# Designing a two-helix minibinder against a bacterial receiver domain

A phenylalanine sits on a loop of our target, between a proline and a glutamine, offering a binder a flat, greasy ring. The protein is a cyclic-phosphate processing receiver domain-containing protein from Gammaproteobacteria, and the binder is a 74-residue design with two helices. Every structure and outcome here comes from prediction, with no affinity measured.

Target sequence: MTQLIAIREDDERRTQAMRLILKQKQPECLQAFFDNAPEMIAWLKNNLSSVTLISLDHDLGPNREKKGEVFDPGIGREVVDFLVSQRPICPVIIHTTNPQGGEGMKWALEEGGWQHETVIPFQDIEWIEGLWIRKVLELGKGEGEGV

Starting binder: QAASAAYRKAARKLSMEMSEVFVQIFNLFQKMYQEAKKNGDKEGMEEIAEMIEELQELLDEMERAFRELAKALQ

Backbone model:
Amino acid sequence: MTQLIAIREDDERRTQAMRLILKQKQPECLQAFFDNAPEMIAWLKNNLSSVTLISLDHDLGPNREKKGEVFDPGIGREVVDFLVSQRPICPVIIHTTNPQGGEGMKWALEEGGWQHETVIPFQDIEWIEGLWIRKVLELGKGEGEGV
Amino acid sequence: QAASAAYRKAARKLSMEMSEVFVQIFNLFQKMYQEAKKNGDKEGMEEIAEMIEELQELLDEMERAFRELAKALQ
Repeated sequence: MTQLIAIREDDERRTQAMRLILKQKQPECLQAFFDNAPEMIAWLKNNLSSVTLISLDHDLGPNREKKGEVFDPGIGREVVDFLVSQRPICPVIIHTTNPQGGEGMKWALEEGGWQHETVIPFQDIEWIEGLWIRKVLELGKGEGEGV
Repeated sequence: QAASAAYRKAARKLSMEMSEVFVQIFNLFQKMYQEAKKNGDKEGMEEIAEMIEELQELLDEMERAFRELAKALQ
């Protein structure tokens, strides 16, 4: 079974660390990265049935210019609102330090029947090479569900 | 039915309060880590990193407990 992880993260250093550790620890894993909620949701509408794991931050990035226009990248709760309108199909990692945003996402996922776990980011990218990748490997195997 | 909904709401409120406490402790450890890094204190950085990992493990246990409680109250 092909692993496909969909990740919402707007920090370039974090995404490069995630790509690298996934390539090292799960080289067969396909990866889809999104730096904003609208694009991730649009992609999920066509691809959700193939996704085996989702990892979401919550915090709003600053407004950005893209092709000369300022845009708001959205927040992780918007992706969760879309997910809970769908049948649960995979685990969700919530990787945020925002307690109100994280709790909102967690309880929405719980009400929607989605399995979810929290990873608290710390120290730039060290959490990605430690706690985050361990959680990815645990949830990607599905052994906790099958046992 | 109405009692179950009230208990689920109380569980969510408690979960939120605990999450705020966890984040406050995490923020303190993050500040201590940055101070140790600024001072070149490698031993301190390692000790704080271990405490952060222990805090994450405790958070995992608390989240599981609240999920189990929420299921039991349905």

The binder's first helix runs past the target's Trp107, Glu103 and Pro99 to that phenylalanine, Phe122. Its second returns past Leu131, Arg134 and Lys135. Mutations are always in the binder, and any residue numbered above 74 belongs to the target. Each variant is built on, and compared with, the working design, meaning the best one so far.

1. Problem: Should we expect valine 23 to glutamine and glutamine 30 to asparagine to boost binding? Solution: Yes, a boost is predicted. Val23 touches only the target's Pro99, while the longer glutamine also reaches Thr97. Further along the first helix, Asn30 trades packing on Phe122 for hydrogen bonds with both the backbone and side chain of Gln123. Either change could be responsible, and both enter the working design.

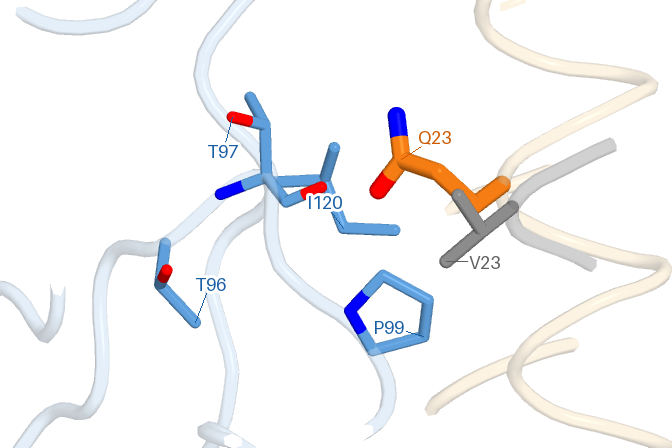
Valine 23 to glutamine near Thr97 and Pro99, with the old side chain gray, the new one orange and target residues blue. Here and below, any dashes link polar atoms that lie close in one sampled model; the text goes by what most predictions agree on, which may be fewer bonds.

2. Problem: Do glutamine 23 to lysine and asparagine 30 to histidine raise, lower or preserve binding? Solution: They lower predicted binding sharply. The complex can no longer be placed reliably, so there are no new contacts to read. A charge beside the target's Pro99 or a ring where Asn30 bonds to Gln123 might each fit badly. We keep Gln23 and Asn30.

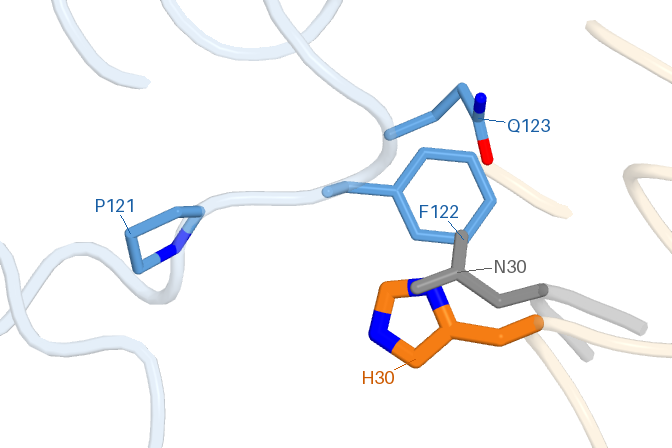
Asparagine 30 to histidine, with the target's Pro121, Phe122 and Gln123.

3. Problem: Is the variant with glutamate 20 to serine and tyrosine 33 to aspartate a poorer binder? Solution: Yes, it is predicted to be poorer. Ser20 rests against the target's Gln100 instead of Pro99. Asp33 adds a hydrogen bond to Gln123, but the binder's Met16 and Ser19 lose packing on Gln100 and Glu103. The first helix seems less well seated, and neither mutation stays.

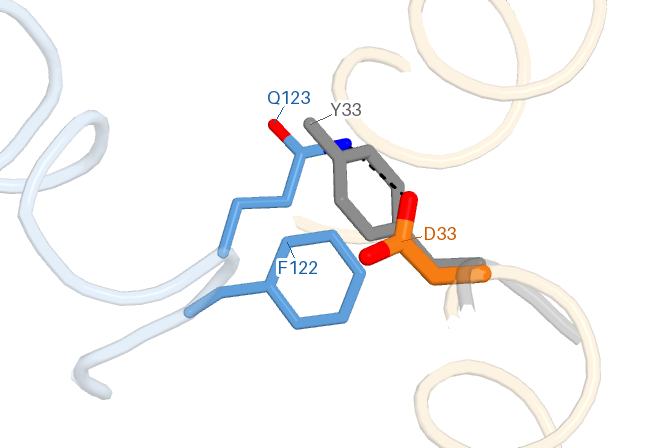
Tyrosine 33 to aspartate near the target's Phe122 and Gln123, with the old binder laid onto the new pose.

4. Problem: Could methionine 16 to leucine and isoleucine 52 to glutamine give a tighter hold? Solution: Yes, the modelled hold is tighter. Leu16 lies on the target's Gln100 and Glu103 just as methionine does, and Gln52 keeps isoleucine's contact with Phe122. The binder's Tyr33 now reaches that ring too. Leucine has less flexibility to give up on binding, which may help, though such similar contacts explain little. Both mutations are adopted.

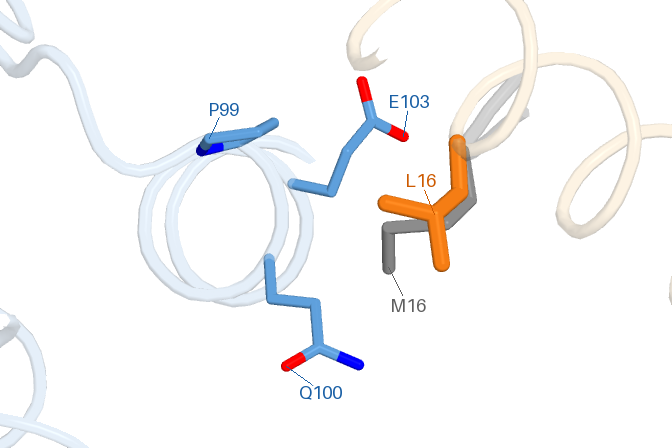
Methionine 16 to leucine, with the target's Pro99, Gln100 and Glu103.

5. Problem: Is a variant with glutamate 20 to threonine, glutamine 23 to glycine and arginine 67 to lysine better, worse or the same? Solution: Much worse, by prediction. Thr20 still meets the target's Pro99, and Lys67 keeps the packing on Glu110 and His116, adding a bond to the latter's backbone. Gly23, however, gives up Thr97 and Pro99, and Asn30 loses two bonds to Gln123. Glycine, which also tends to destabilize helices, is a plausible culprit. All three are dropped.

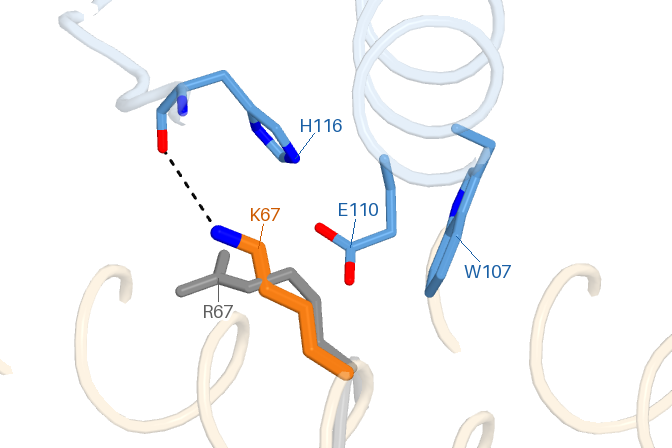
Arginine 67 to lysine, with the target's Trp107, Glu110 and His116.

6. Problem: With glutamate 20 to aspartate and phenylalanine 26 to tyrosine, does the binder become less sticky? Solution: Yes, far less sticky in the model. The shorter Asp20 only grazes the target's Pro99. Tyr26 still lies on Ile120, but brings a hydroxyl toward a nonpolar side chain, where burying it could be costly. Asn30 also loses its backbone bond to Gln123. The working design stands.

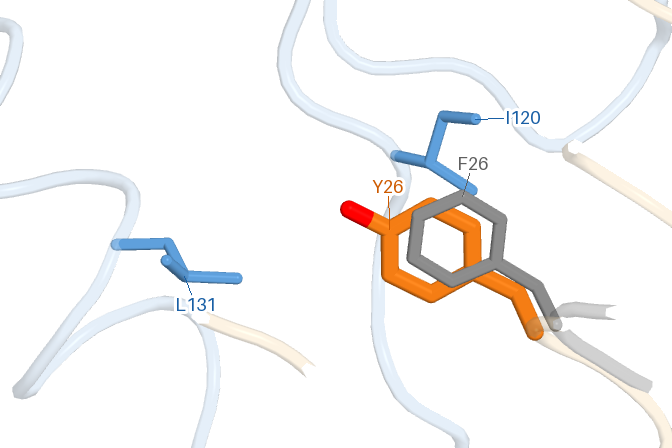
Phenylalanine 26 to tyrosine, with the target's Ile120 and Leu131.

7. Problem: Should we expect alanine 49 to phenylalanine and arginine 67 to isoleucine to boost binding? Solution: Yes, a computed boost is likely. Ala49 hardly reaches the target's Phe122, whereas phenylalanine covers it along with Glu126 and Gly130. At the other end of the second helix, Ile67 leaves His116 for Trp107 while staying on Glu110. Both put nonpolar bulk against an aromatic ring, which may outweigh the hydrogen bonds that Gln56 and Glu63 lose to Thr118. Both are carried forward.

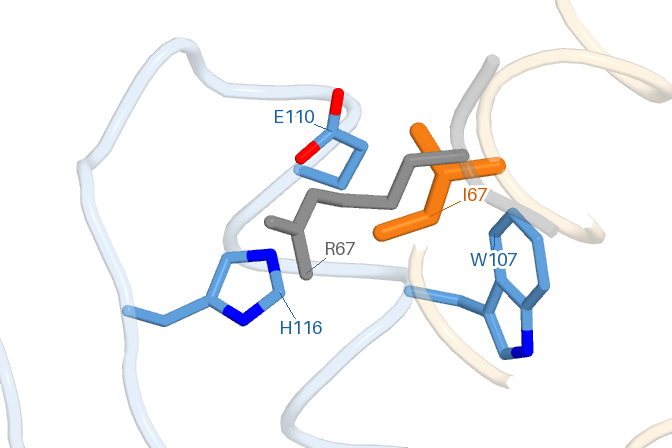
Arginine 67 to isoleucine, with the target's Trp107, Glu110 and His116.

8. Problem: Do leucine 16 to histidine and glutamate 53 to serine raise, lower or preserve binding? Solution: They greatly lower it in the prediction, leaving no trustworthy binding arrangement. In the working design, Leu16 nestles against the target's Pro99, Gln100 and Glu103, and Glu53 bonds to Arg134 and the Leu131 backbone. A polar ring and a short serine may be poor substitutes, but we cannot apportion blame. Neither is kept.

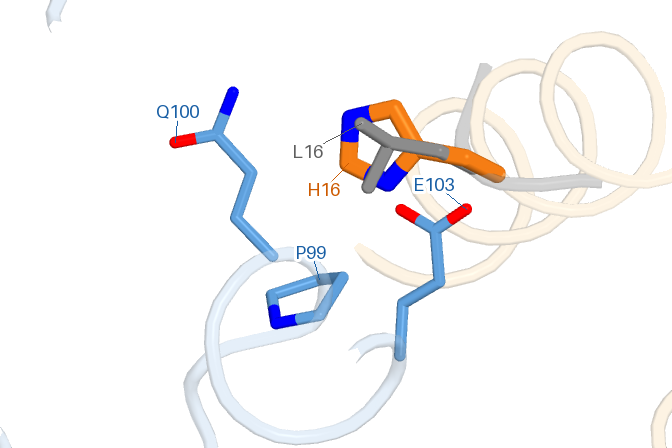
Leucine 16 to histidine, with the target's Pro99, Gln100 and Glu103.

9. Problem: Is the variant with arginine 12 to valine, tyrosine 33 to asparagine and phenylalanine 49 to tyrosine a poorer binder? Solution: No, it is predicted to be about equivalent. Val12 stays on the target's Trp107. Asn33 lets go of Phe122 but hydrogen bonds to Gln123, while Asn30 loses two of its bonds there. Tyr49 keeps a ring on Phe122 and bonds to the Glu126 backbone. Gains and losses may cancel, and the working design is unchanged.

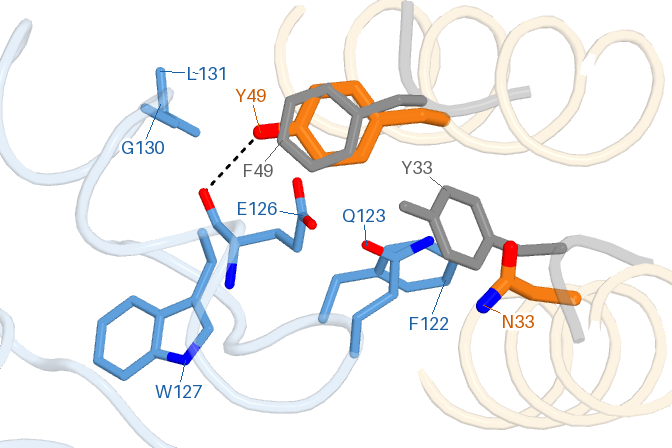
Phenylalanine 49 to tyrosine and tyrosine 33 to asparagine, with the target's Phe122, Gln123 and Glu126.

10. Problem: Could leucine 16 to valine and asparagine 30 to arginine give a tighter hold? Solution: No, a looser hold is predicted. The smaller Val16 keeps the target's Glu103 but loses Pro99 and Gln100. Arg30 bonds to the backbone of Pro121 and Phe122, at the expense of asparagine's side-chain bonds with Gln123. Ser19 also loses its bond to Glu103. Side-chain length may matter at both positions, and we discard the pair.

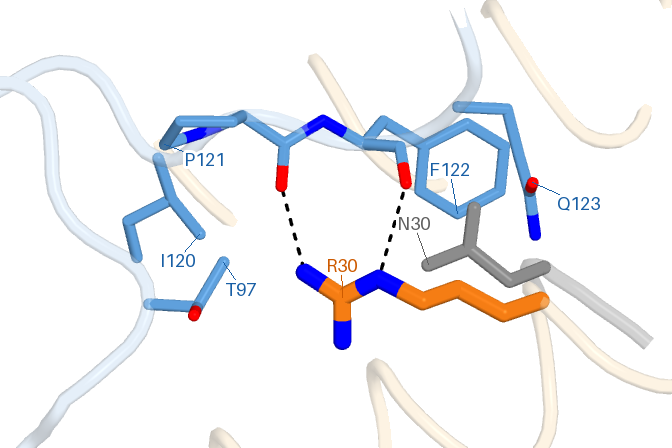
Asparagine 30 to arginine, with the target's Pro121, Phe122 and Gln123.

11. Problem: Is a variant with glutamine 52 to serine and glutamate 53 to isoleucine better, worse or the same? Solution: About the same, as computed. Ser52 still touches the target's Phe122. Ile53 gives up the Arg134 salt bridge and packs on Leu131, while Gln56 and Glu63 recover their bonds to Thr118. Nonpolar contact may compensate for the lost charge pair. Neither mutation is taken up.

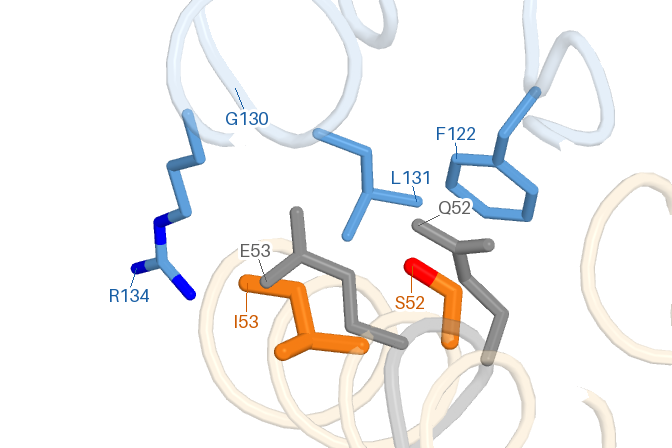
Glutamate 53 to isoleucine and glutamine 52 to serine, with the target's Phe122, Leu131 and Arg134.

12. Problem: With arginine 12 to lysine and glutamate 63 to aspartate, does the binder become less sticky? Solution: No, it is predicted to become stickier. Lys12 stays on the target's Trp107 and adds a salt bridge to Glu111. Asp63 keeps glutamate's salt bridge with Lys106 and now packs against it too, though the like charge of Glu103 remains close. The charges are unchanged, so better placement may explain the gain. Both join the working design.

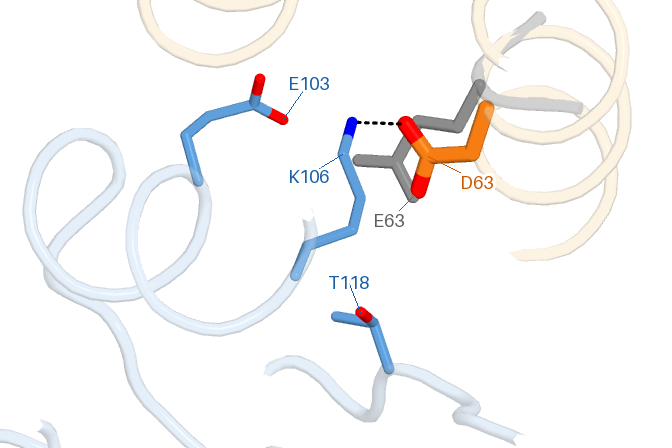
Glutamate 63 to aspartate, with the target's Glu103, Lys106 and Thr118.

13. Problem: Should we expect serine 15 to tyrosine and aspartate 60 to glutamine to boost binding? Solution: No, expect a steep decline in predicted binding. Little Ser15 hydrogen bonds to the target's Glu103 and Lys106. Tyrosine keeps only the Lys106 bond and may crowd the site, since Ser19 loses Glu103 altogether. Gln60 bonds to the Thr118 backbone but reduces the Lys135 salt bridge to a hydrogen bond. Both are set aside.

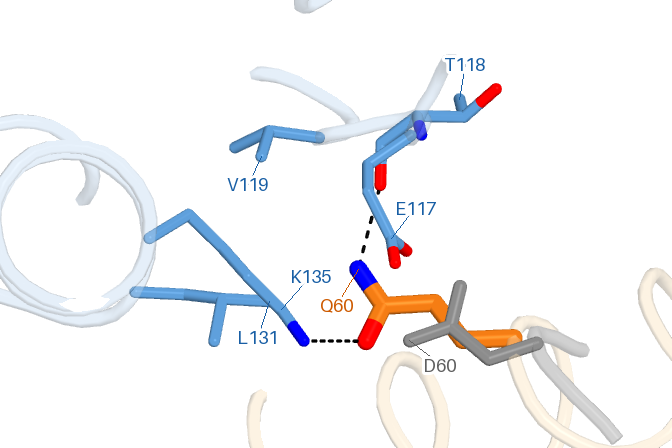
Aspartate 60 to glutamine, with the target's Glu117, Thr118 and Lys135.

14. Problem: Do glutamine 23 to asparagine and glutamate 53 to leucine raise, lower or preserve binding? Solution: They lower modelled binding. One carbon shorter, Asn23 touches the target's Pro99 but misses Thr97. Leu53 forfeits the Arg134 salt bridge and only brushes Phe122, Gly130 and Leu131, apparently without the compensating packing isoleucine offers. Phe29 and Asn30 also slip off Phe122. We retain Gln23 and Glu53.

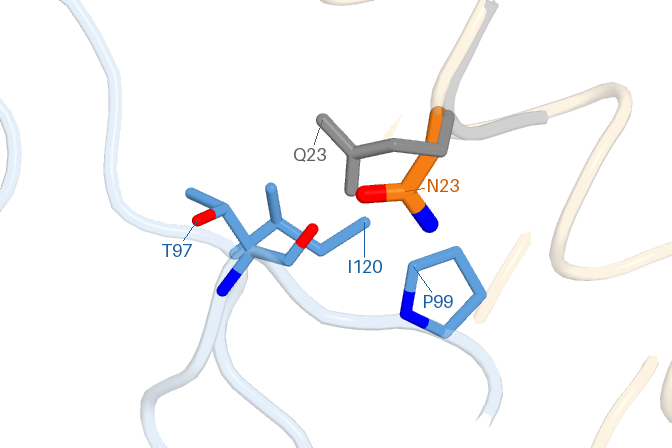
Glutamine 23 to asparagine, with the target's Thr97, Pro99 and Ile120.

15. Problem: Is the variant with glutamate 53 to isoleucine and lysine 71 to arginine a poorer binder? Solution: No, the prediction makes it roughly equivalent. Arg71 preserves lysine's salt bridge to the target's Glu110, and Ile53 exchanges glutamate's polar bonds for packing on Phe122 and Leu131. This second even result with isoleucine suggests that the Arg134 salt bridge is replaceable. The working design stays put.

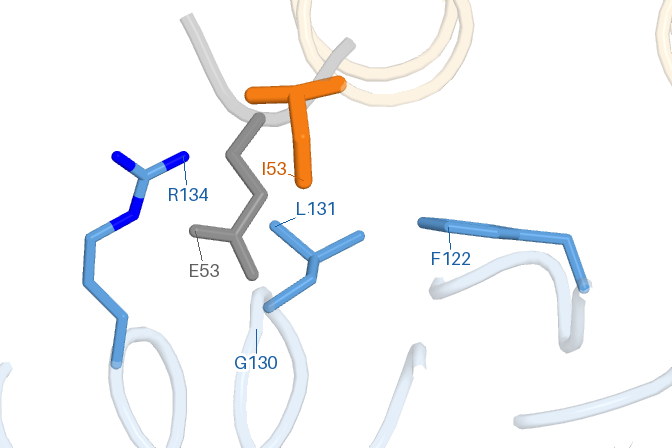
Glutamate 53 to isoleucine, with the target's Phe122, Leu131 and Arg134.

16. Problem: Could tyrosine 33 to alanine and glutamate 53 to aspartate give a tighter hold? Solution: No, the computed hold is much looser. Ala33 still touches the target's Gln123 but cannot reach Phe122. Asp53 keeps the Arg134 salt bridge and loses the bond to the Leu131 backbone. Asparagine at 33 also loses Phe122 without such a fall, so its added hydrogen bond may matter, or the shorter Asp53 may be costly. Both are dropped.

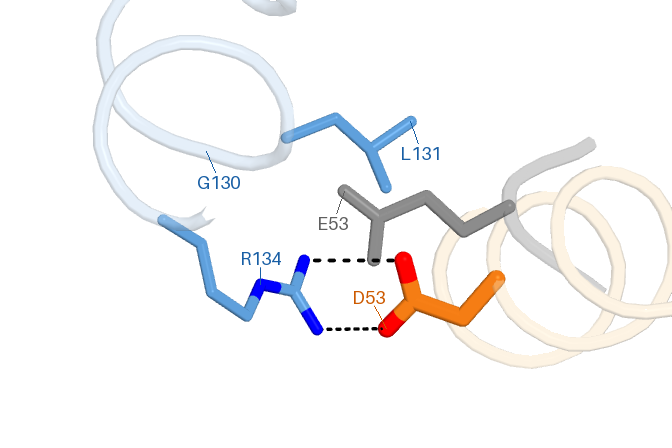
Glutamate 53 to aspartate, with the target's Gly130, Leu131 and Arg134.

17. Problem: Is a variant with phenylalanine 26 to asparagine and phenylalanine 49 to leucine better, worse or the same? Solution: It is predicted to be about the same. Asn26 stays on the target's Ile120 and adds a hydrogen bond to the Pro121 backbone. Leu49 keeps Phe122 but loses Glu126. Neither position seems to demand a ring, although one change could be masking the other. Both phenylalanines remain.

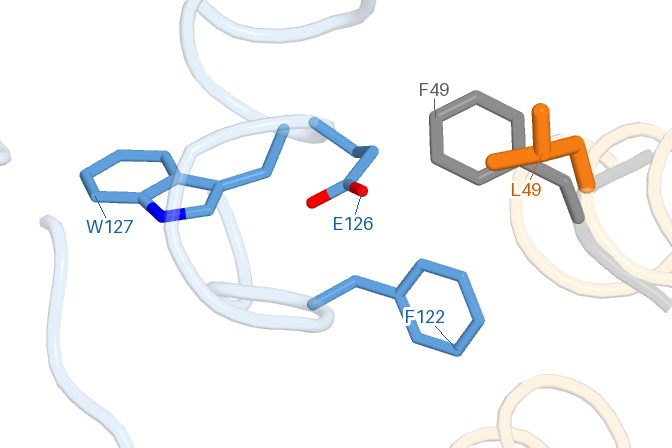
Phenylalanine 49 to leucine, with the target's Phe122, Glu126 and Trp127.

18. Problem: With glutamate 20 to isoleucine, glutamine 34 to arginine and leucine 59 to lysine, does the binder become less sticky? Solution: No, the model makes it stickier. Ile20 replaces a charge with a nonpolar side chain on the target's Pro99, a natural match for proline's ring. The others look unhelpful: Arg34 loses its hydrogen bond to Gln123, and Lys59 leaves Ile120 to sit near the like charge of Lys106. Ile20 is the likeliest contributor, though it is never tested alone. All three are kept.

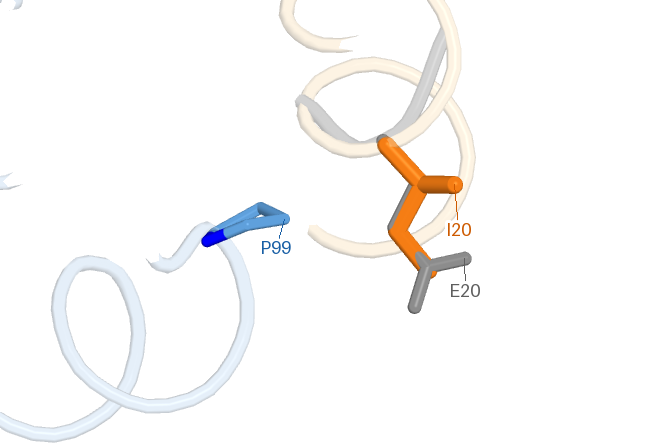
Glutamate 20 to isoleucine, with the target's Pro99.

That last variant is the best overall, with a confidently modelled interface and far better predicted binding than the starting design.

Final binder: QAASAAYRKAAKKLSLEMSIVFQQIFNLFNKMYREAKKNGDKEGMEEIFEMQEELQELKDEMDRAFIELAKALQ

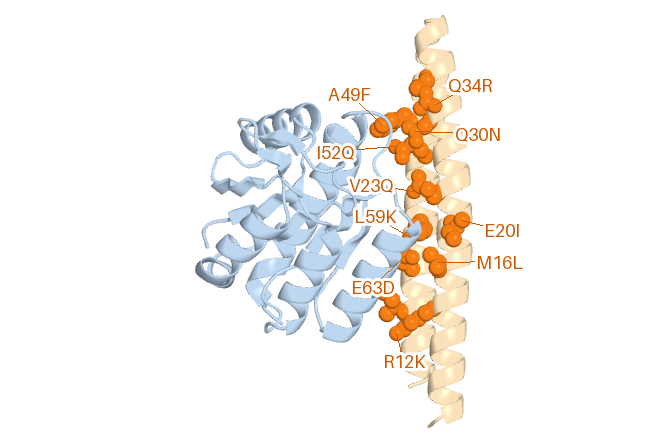
The final complex, with the target pale blue, the binder pale orange and side chains that differ from the start as orange spheres.

## What this target wants

The predictions favor covering the target's two aromatic landmarks. Around Phe122, that means a sizeable side chain at binder position 49 (phenylalanine, with tyrosine and leucine tolerated), supported by Phe29, Tyr33 and Gln52. Around Trp107, it means Phe66, Ile67 and Ala70, plus the hydrocarbon stem of Lys12. Near Pro99, the favored set is leucine at 16, isoleucine at 20 and a glutamine at 23 long enough to reach Thr97. Phe26 and Gln56 cover Ile120.

Polar contacts appear to depend on length. The predictions prefer asparagine at 30 for the target's Gln123, serines at 15 and 19 for Glu103, and salt bridges from Lys12 to Glu111, Asp60 to Lys135 and Asp63 to Lys106. Position 53 accepts either glutamate facing Arg134 or isoleucine packing on Leu131.

They disfavor short polar residues at 20, shortening or charging 23, valine or histidine at 16, histidine or arginine at 30, tyrosine at 15 or 26, alanine or aspartate at 33, and serine, aspartate or leucine at 53. Every variant combines mutations, so each of these preferences remains an inference.